# Designing a minibinder against the LWR-salt protein

A phenylalanine on one strand of the LWR-salt protein from Haloferacales marked this binding site, where it met the first and third helices of an 82-residue minibinder. All structures and binding effects described here were computed, not measured.

Target sequence: MQANYVFRVTIRIDPSEVRLDPNTFETICRLPAATPGADGWLFFQHNLWRGDVADADHMRALLTDTLGAEVIEASFSELETDAAYRAALESEIETDLSRFNADSVEAVLHQHLGSSIHIRGSEAISGDE

Starting binder: DEEIEKEIKYILSVFKIIFRNQAENNSEISEEEAERFFEEAIEEVKKLLKYYKENGMSKEDVVKKVRTVLIKLFNNFIDKLR

In silico complex, binder last:
């Protein structure tokens, strides 16, 4: 089972002698999601709120450290997951639901991830339209 | 042109750092795939420099075009690796 927290990031490229435009570019950063129940599995609870970054300054610092390049903006795109990881995550949340201050597993996921969960393979079915 | 080559080297070095740090956090990215990306990027840069000489583009326009192409190549590579 496998999942990634996907962020859109804007990275500053250091200035050089021949620069007249802003020295930034956008890219995607994928952070591997810890196995539910393992250390760091609560990343969504600590860092995301209603499908976006909860603390912009903290996330920029975290992603700067992760990428080794200066991140000046970051937004959350989605949790990219297989079905097995999603099921394991839901099961682990249900095991101790009271810690999440919500009435259901779906409420917990929506509270932090919003509607931004993408199950690999599901787009092929949805995209037929 | 030395200034253009400096800019290209710098941009590629930034991509190299970002890629390597993501590879350390994601075991699905191989060193061989990274080498292939950078070789492809260098070949595209060579084509652009040839085009620059033939069309007399300004230094700023060449750097901007090279940057755009390299960013596209990098983002396509990142999307394919998952």
């Amino acid at each position: 089972m496998q999942a990634n927290y996907v962020f859109r990031v804007t990275i500053r490229i250091d200035p050089s002698e021949v620069r007249l435009d802003p020295n930034t570019f956008e890219t995607i950063c994928r952070l591997p999601a810890a196995t539910p129940g393992a250390d760091g599995w609560l990343f969504f609870q600590h860092n995301l709120w209603r499908g976006d970054v909860a603390d912009a300054d903290h996330m920029r610092a975290l992603l700067t450290d992760t990428l080794g390049a200066e991140v000046i903006e970051a937004s959350f795109s989605e949790l990219e997951t297989d079905a097995a990881y999603r099921a394991a995550l839901e099961s682990e949340i249900e095991t101790d639901l009271s810690r999440f201050n919500a009435d259901s597993v779906e409420a917990v996921l929506h509270q932090h991830l919003g509607s931004s969960i993408h199950i690999r393979g599901s787009e092929a079915i949805s995209g037929d339209e | 042109d030395e200034e253009i080559e400096k800019e290209i080297k710098y941009i590629l070095s930034v991509f190299k750092i970002i890629f390597r740090n993501q590879a350390e956090n994601n075991s699905e990215i191989s060193e061989e795939e990274a080498e292939r990306f950078f070789e492809e990027a260098i070949e595209e840069v060579k084509k652009l420099l040839k085009y620059y000489k033939e069309n007399g583009m300004s230094k700023e326009d060449v750097v901007k075009k090279v940057r755009t192409v390299l960013i596209k190549l990098f983002n396509n590579f990142i999307d394919k690796l998952r």

Each step introduced mutations into the parent sequence, meaning the best binder up to that point.

## Helix 1 and the patch around target Leu67

The first step, N21Y+E28F, was predicted to be harmful. Binder Asn21 had hydrogen-bonded to the backbone of target Leu67, and Glu28, in a binder loop, to target Gln2. The variant could not be placed reliably, so disruption of those bonds by the aromatic rings was only a possibility.

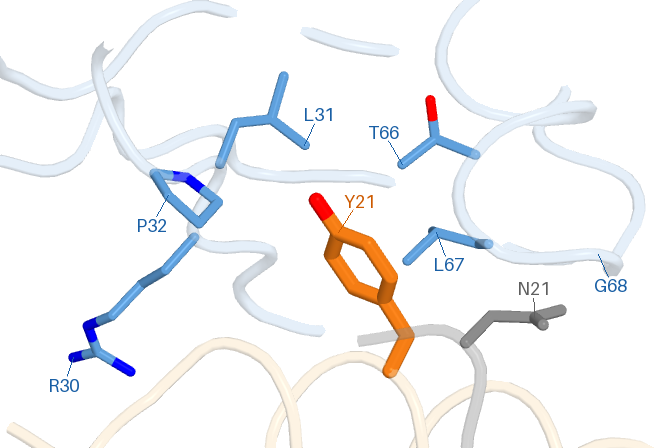
N21Y beside target Pro32, Thr66 and Leu67, with the old side chain gray, the new one orange and target residues blue. In every panel, a dashed line is a polar contact in that particular model; the discussion ignores those that don't recur across predictions.

F15W+I17L also underperformed in silico. In helix 1, binder Phe15 had rested on target Phe25, and binder Ile17 on target Gly68. A larger ring or different branching may have fitted poorly, but no dependable model of the complex emerged.

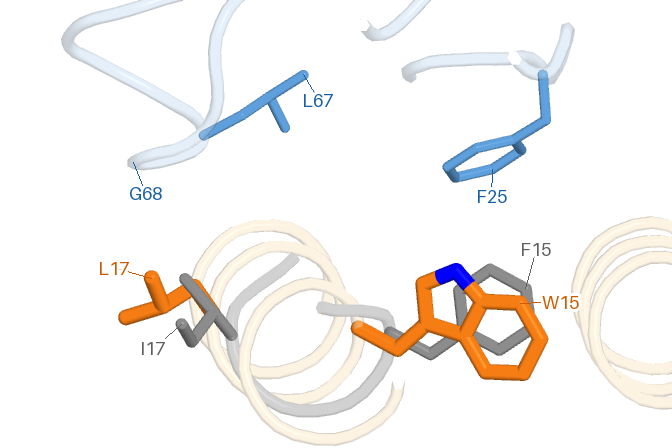
F15W and I17L with target Phe25, Leu67 and Gly68.

## The strands around target Phe25

N75Q was predicted to do harm. Binder Asn75, in helix 3, had hydrogen-bonded to target Thr27 and the backbone of target Glu26. The variant's placement was uncertain, but because glutamine retained the amide, its extra length was a plausible cause.

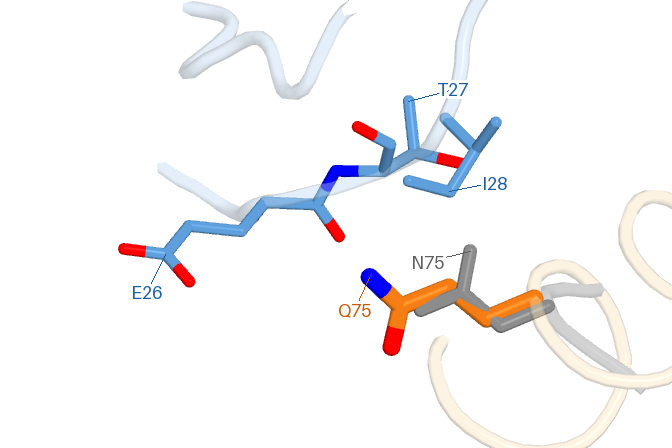
N75Q laid onto the earlier design's pose, beside target Glu26, Thr27 and Ile28.

I18K+R82L underperformed the parent sequence in silico. Binder Ile18 had nestled against target Ile11 and Ala69, whereas the binder's terminal Arg82 only grazed the target. Burying a lysine charge could have been costly, though the new contacts could not be established.

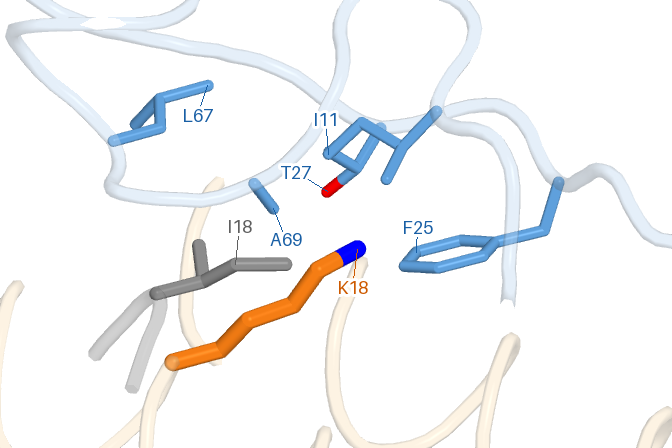
I18K superimposed on the earlier design's pose, among target Ile11, Phe25, Leu67 and Ala69.

The prediction for I71T was likewise harmful. Binder Ile71 had covered target Phe25 from helix 3, and the smaller, polar threonine probably suited that ring less well. No trustworthy arrangement was found for this variant.

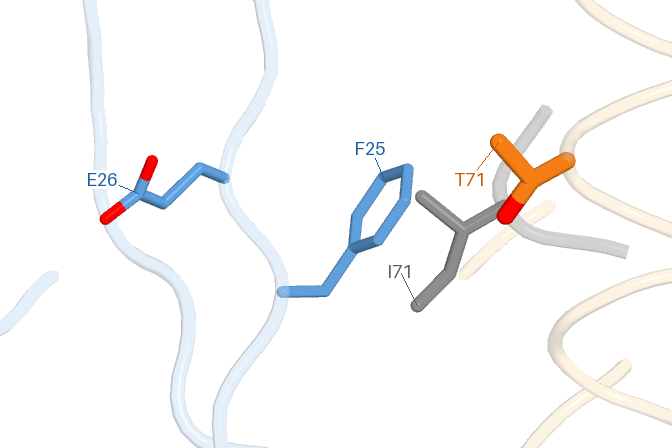
I71T next to target Phe25 and Glu26.

## Helix 3 and the loop around target Leu20

E60D+K64W was predicted to be harmless but brought no gain, leaving the starting binder as the parent sequence. Shortening binder Glu60 traded packing on target Leu20 for a glancing contact with target Val18. Neither lysine nor tryptophan at binder position 64 engaged the target steadily.

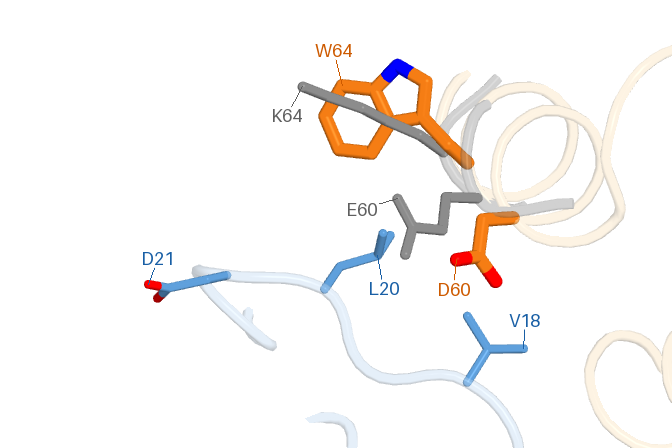
E60D and K64W near target Val18, Leu20 and Asp21.

K64Q+R67Y outperformed the parent sequence by a wide margin in silico and was carried forward. Binder Arg67 had only skimmed the loop, but Tyr67 lay against target Ile13, Leu20, Asn23 and Phe25 and hydrogen-bonded to the target backbone at Asn23 and Thr24. Binder Gln64 added packing on target Leu20 and a bond to the backbone of target Asp21. Both residues seemed to suit a surface mixing nonpolar side chains with accessible backbone, though their contributions were not separated.

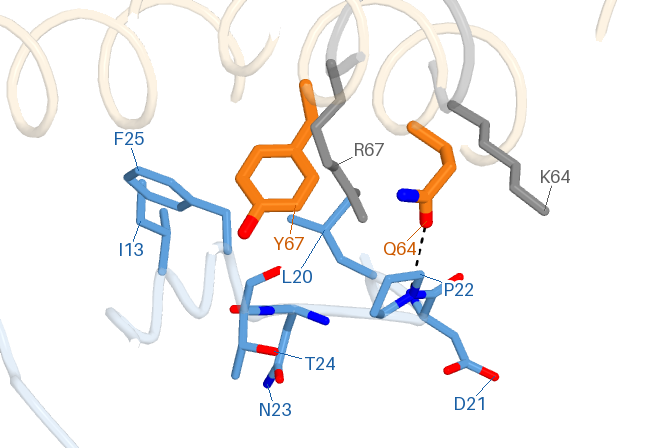
K64Q and R67Y with target Ile13, Leu20, Asp21, Asn23, Thr24 and Phe25.

## Helix 1 and the loop around target Pro15

Y10E+N75R was predicted to be harmful. Binder position 10 exchanged aromatic packing on target Pro15 for hydrogen bonds to target Ser16, while binder Arg75 lost the bonds to target Glu26 and Thr27. Binder Asn21 and Gln22 also lost bonds to the target backbone, so the new contacts apparently did not compensate.

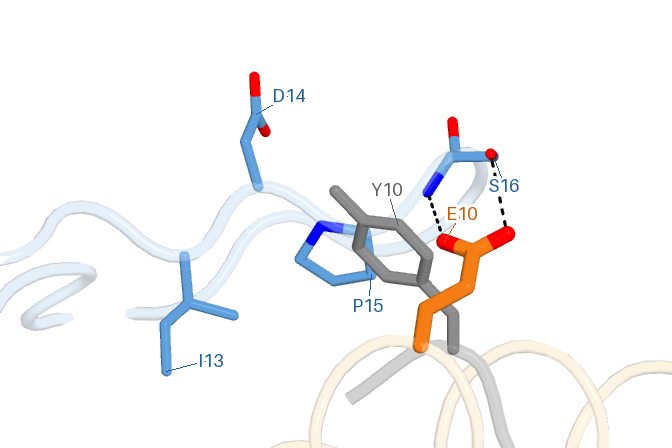
Y10E beside target Ile13, Asp14, Pro15 and Ser16.

E3I, predicted to be helpful, entered the parent sequence. Binder Glu3 had no stable partner by then, and Ile3 merely brushed target Glu17 and Val18. Removing a negative charge may have favored the salt bridge that appeared between binder Lys6 and target Glu17.

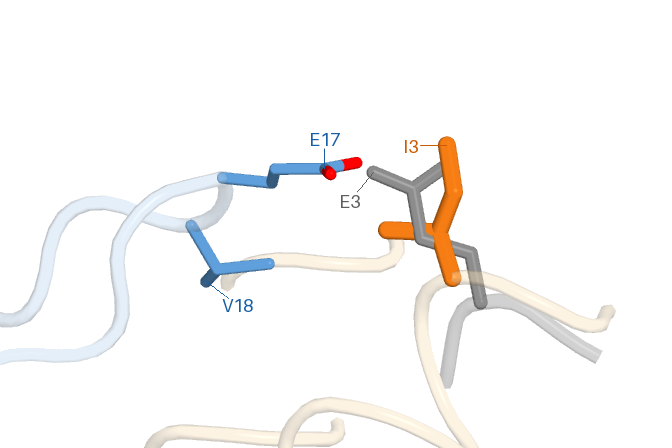
E3I near target Glu17 and Val18.

## Target Leu67 and the strand carrying Arg30

N21H underperformed badly in silico. The binder histidine bonded to the backbone of target Thr66 instead of Leu67, and neighboring binder Gln22 lost its packing on target Leu67. The ring probably could not reproduce the geometry of the small amide.

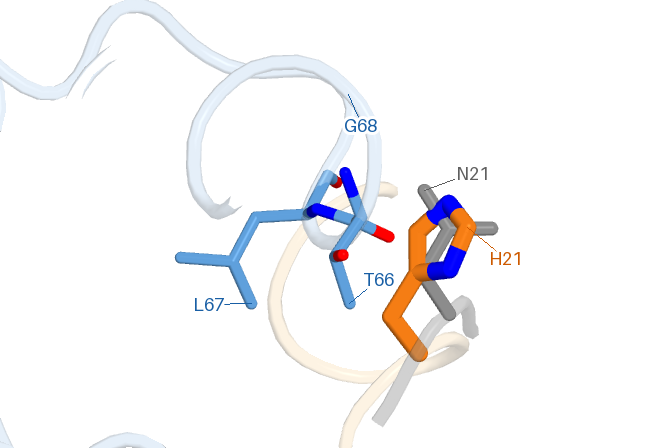
N21H with target Thr66, Leu67 and Gly68.

The next step, E60A+I78R, was predicted to be very harmful. Binder Ala60 gave up most of its predecessor's contact with target Val18. Binder Arg78 reached the backbone of target Glu26, where isoleucine had only grazed that strand. The salt bridge to target Glu17 disappeared, suggesting that the changes unsettled the wider interface.

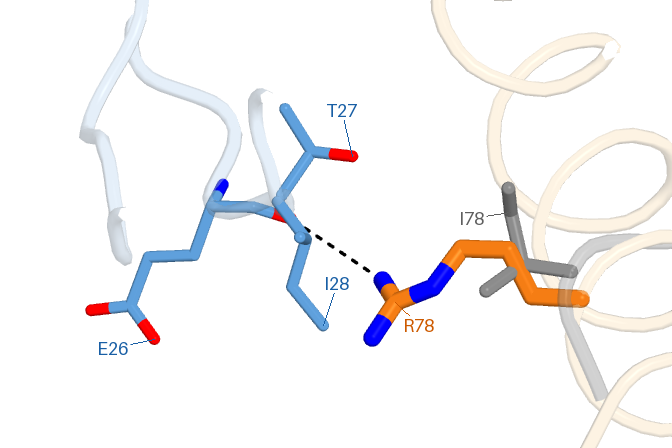
I78R by target Glu26, Thr27 and Ile28, with the old binder laid onto the new pose.

K6R+I18L outperformed the parent sequence in silico, and both mutations were kept. Binder Arg6 preserved the salt bridge to target Glu17. Binder Leu18 retained target Ile11 and Ala69 as partners and added Leu67, perhaps filling the hydrophobic patch better, although either mutation could have supplied the gain.

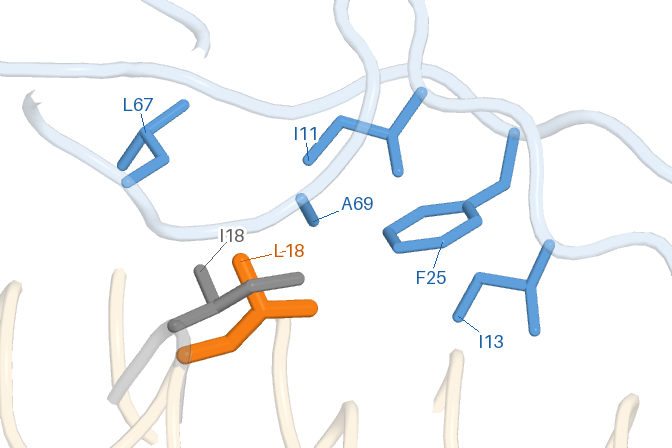
I18L among target Ile11, Ile13, Phe25, Leu67 and Ala69.

Considerable harm was predicted for I11M+Q22D. Binder Met11 lost the packing that isoleucine had made on target Pro15. Binder Asp22 formed a salt bridge with target Arg30, but surrendered glutamine's contact with target Leu67 and its bond to the backbone of target Ile28. The charge pair appeared to be a poor exchange.

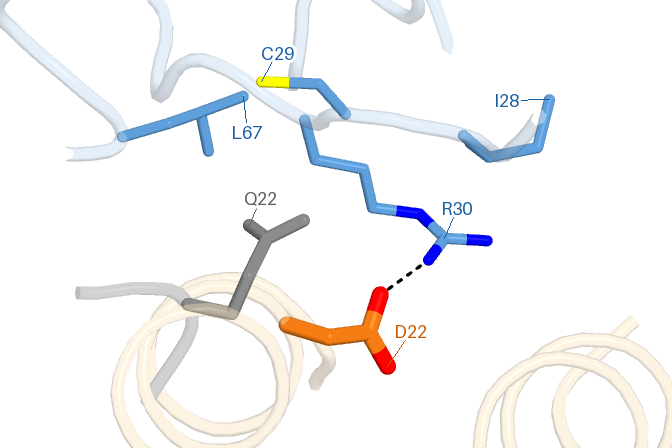
Q22D with target Ile28, Cys29, Arg30 and Leu67.

R82N was predicted to be harmless, with no advantage, and was not adopted. The binder's last residue went from marginal contact with target Arg30 and Glu80 to a hydrogen bond with that arginine. Such a bond may have been worth little at a chain end.

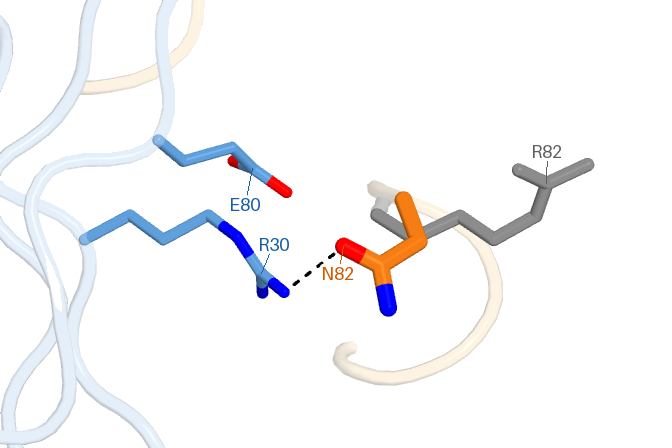
R82N beside target Arg30 and Glu80.

N21L+Q64K markedly underperformed in silico. Binder Leu21 still touched target Leu67, but its side chain could not bond to the target backbone at Thr66 and Leu67. Binder Lys64 likewise lost bonds to the backbone of target Asp21 and Pro22, along with firm packing on target Leu20. Removing either amide could have explained the decline.

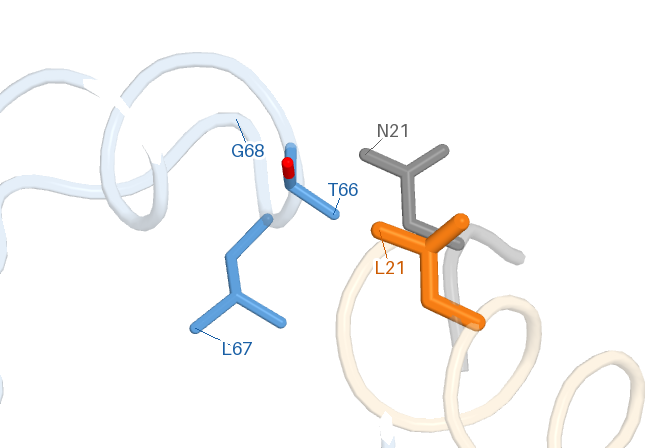
N21L against target Thr66, Leu67 and Gly68.

## The rims and the hydrophobic center

S27P made no appreciable difference in silico, so serine stayed. Proline in this binder loop removed a hydrogen bond to target Gln2, while binder Ile78 gained packing on target Ile28. The lost bond was perhaps minor, or offset by that gain.

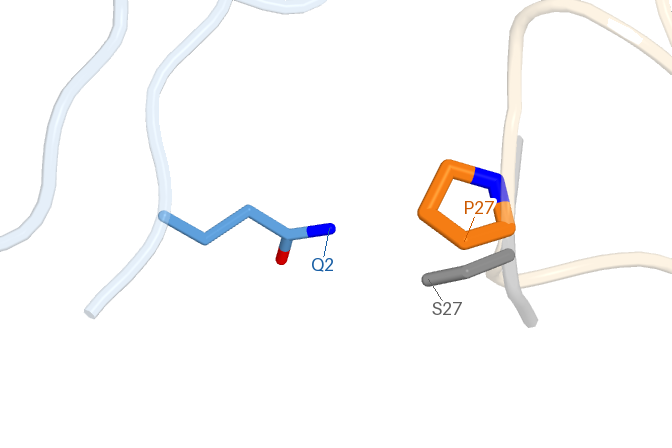
S27P near target Gln2.

F15V+L18Y was predicted to be strongly harmful. Binder Val15 no longer reached target Ile13 and Phe25. Binder Tyr18 kept target Ile11 but met target Phe25 and Thr27 in place of Leu67 and Ala69, and binder Asn21 lost its bonds to the target backbone. Relocating the aromatic bulk may have changed how helix 1 sat.

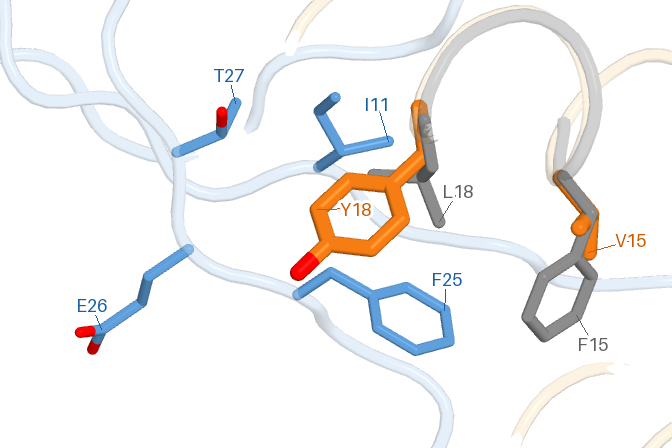
F15V and L18Y with target Ile11, Phe25 and Thr27, the old binder overlaid on the new pose.

E7I+N25L was predicted to be helpful and was retained. Binder Ile7 kept the packing on target Pro15, Glu17 and Val18, giving up bonds to the target backbone but removing a negative charge beside target Glu17. At the other end of helix 1, binder Leu25 extended asparagine's contact with target Pro32 to Leu31 and Thr66. Reduced repulsion, broader packing or both could have accounted for the gain.

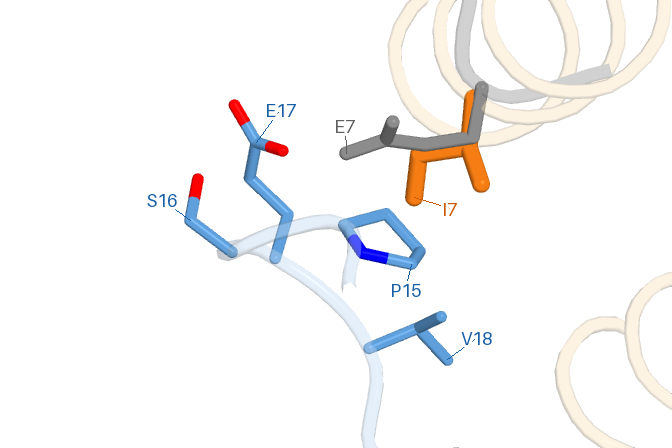
E7I alongside target Pro15, Ser16, Glu17 and Val18.

## The whole interface

The best design carried E3I+K6R+E7I+I18L+N25L+K64Q+R67Y. It far outperformed the starting binder in silico, and its interface was modelled with confidence.

Final binder: DEIIERIIKYILSVFKILFRNQAELNSEISEEEAERFFEEAIEEVKKLLKYYKENGMSKEDVVQKVYTVLIKLFNNFIDKLR

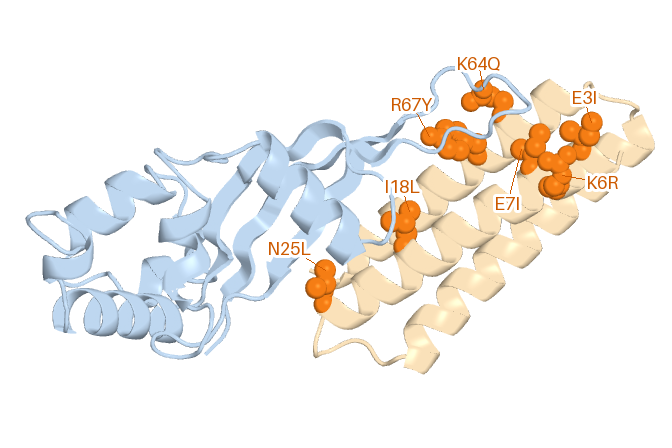
The final complex, with the target pale blue, the binder pale orange and side chains differing from the start as orange spheres.

The predictions favored a hydrophobic center, with binder Phe15, Ile71 and Phe74 around target Phe25, and an aliphatic residue such as binder Leu18 against target Ile11, Leu67 and Ala69. Around it, they favored neutral side chains that bonded to the target backbone: amides at binder positions 21, 22, 64 and 75, and tyrosine at 67. At the rims, the preferred design had nonpolar residues at binder positions 3, 7 and 25, and a positive charge at 6 facing target Glu17.

Single mutations argued against histidine at binder position 21, threonine at 71, glutamine at 75 and glutamate at 3. Less directly, paired mutations argued against lysine or tyrosine at 18, a small residue at 15 and acidic residues near target Glu17. Overall, the predictions favored keeping the compact amides and central packing intact over trading them for a new salt bridge or hydrogen bond.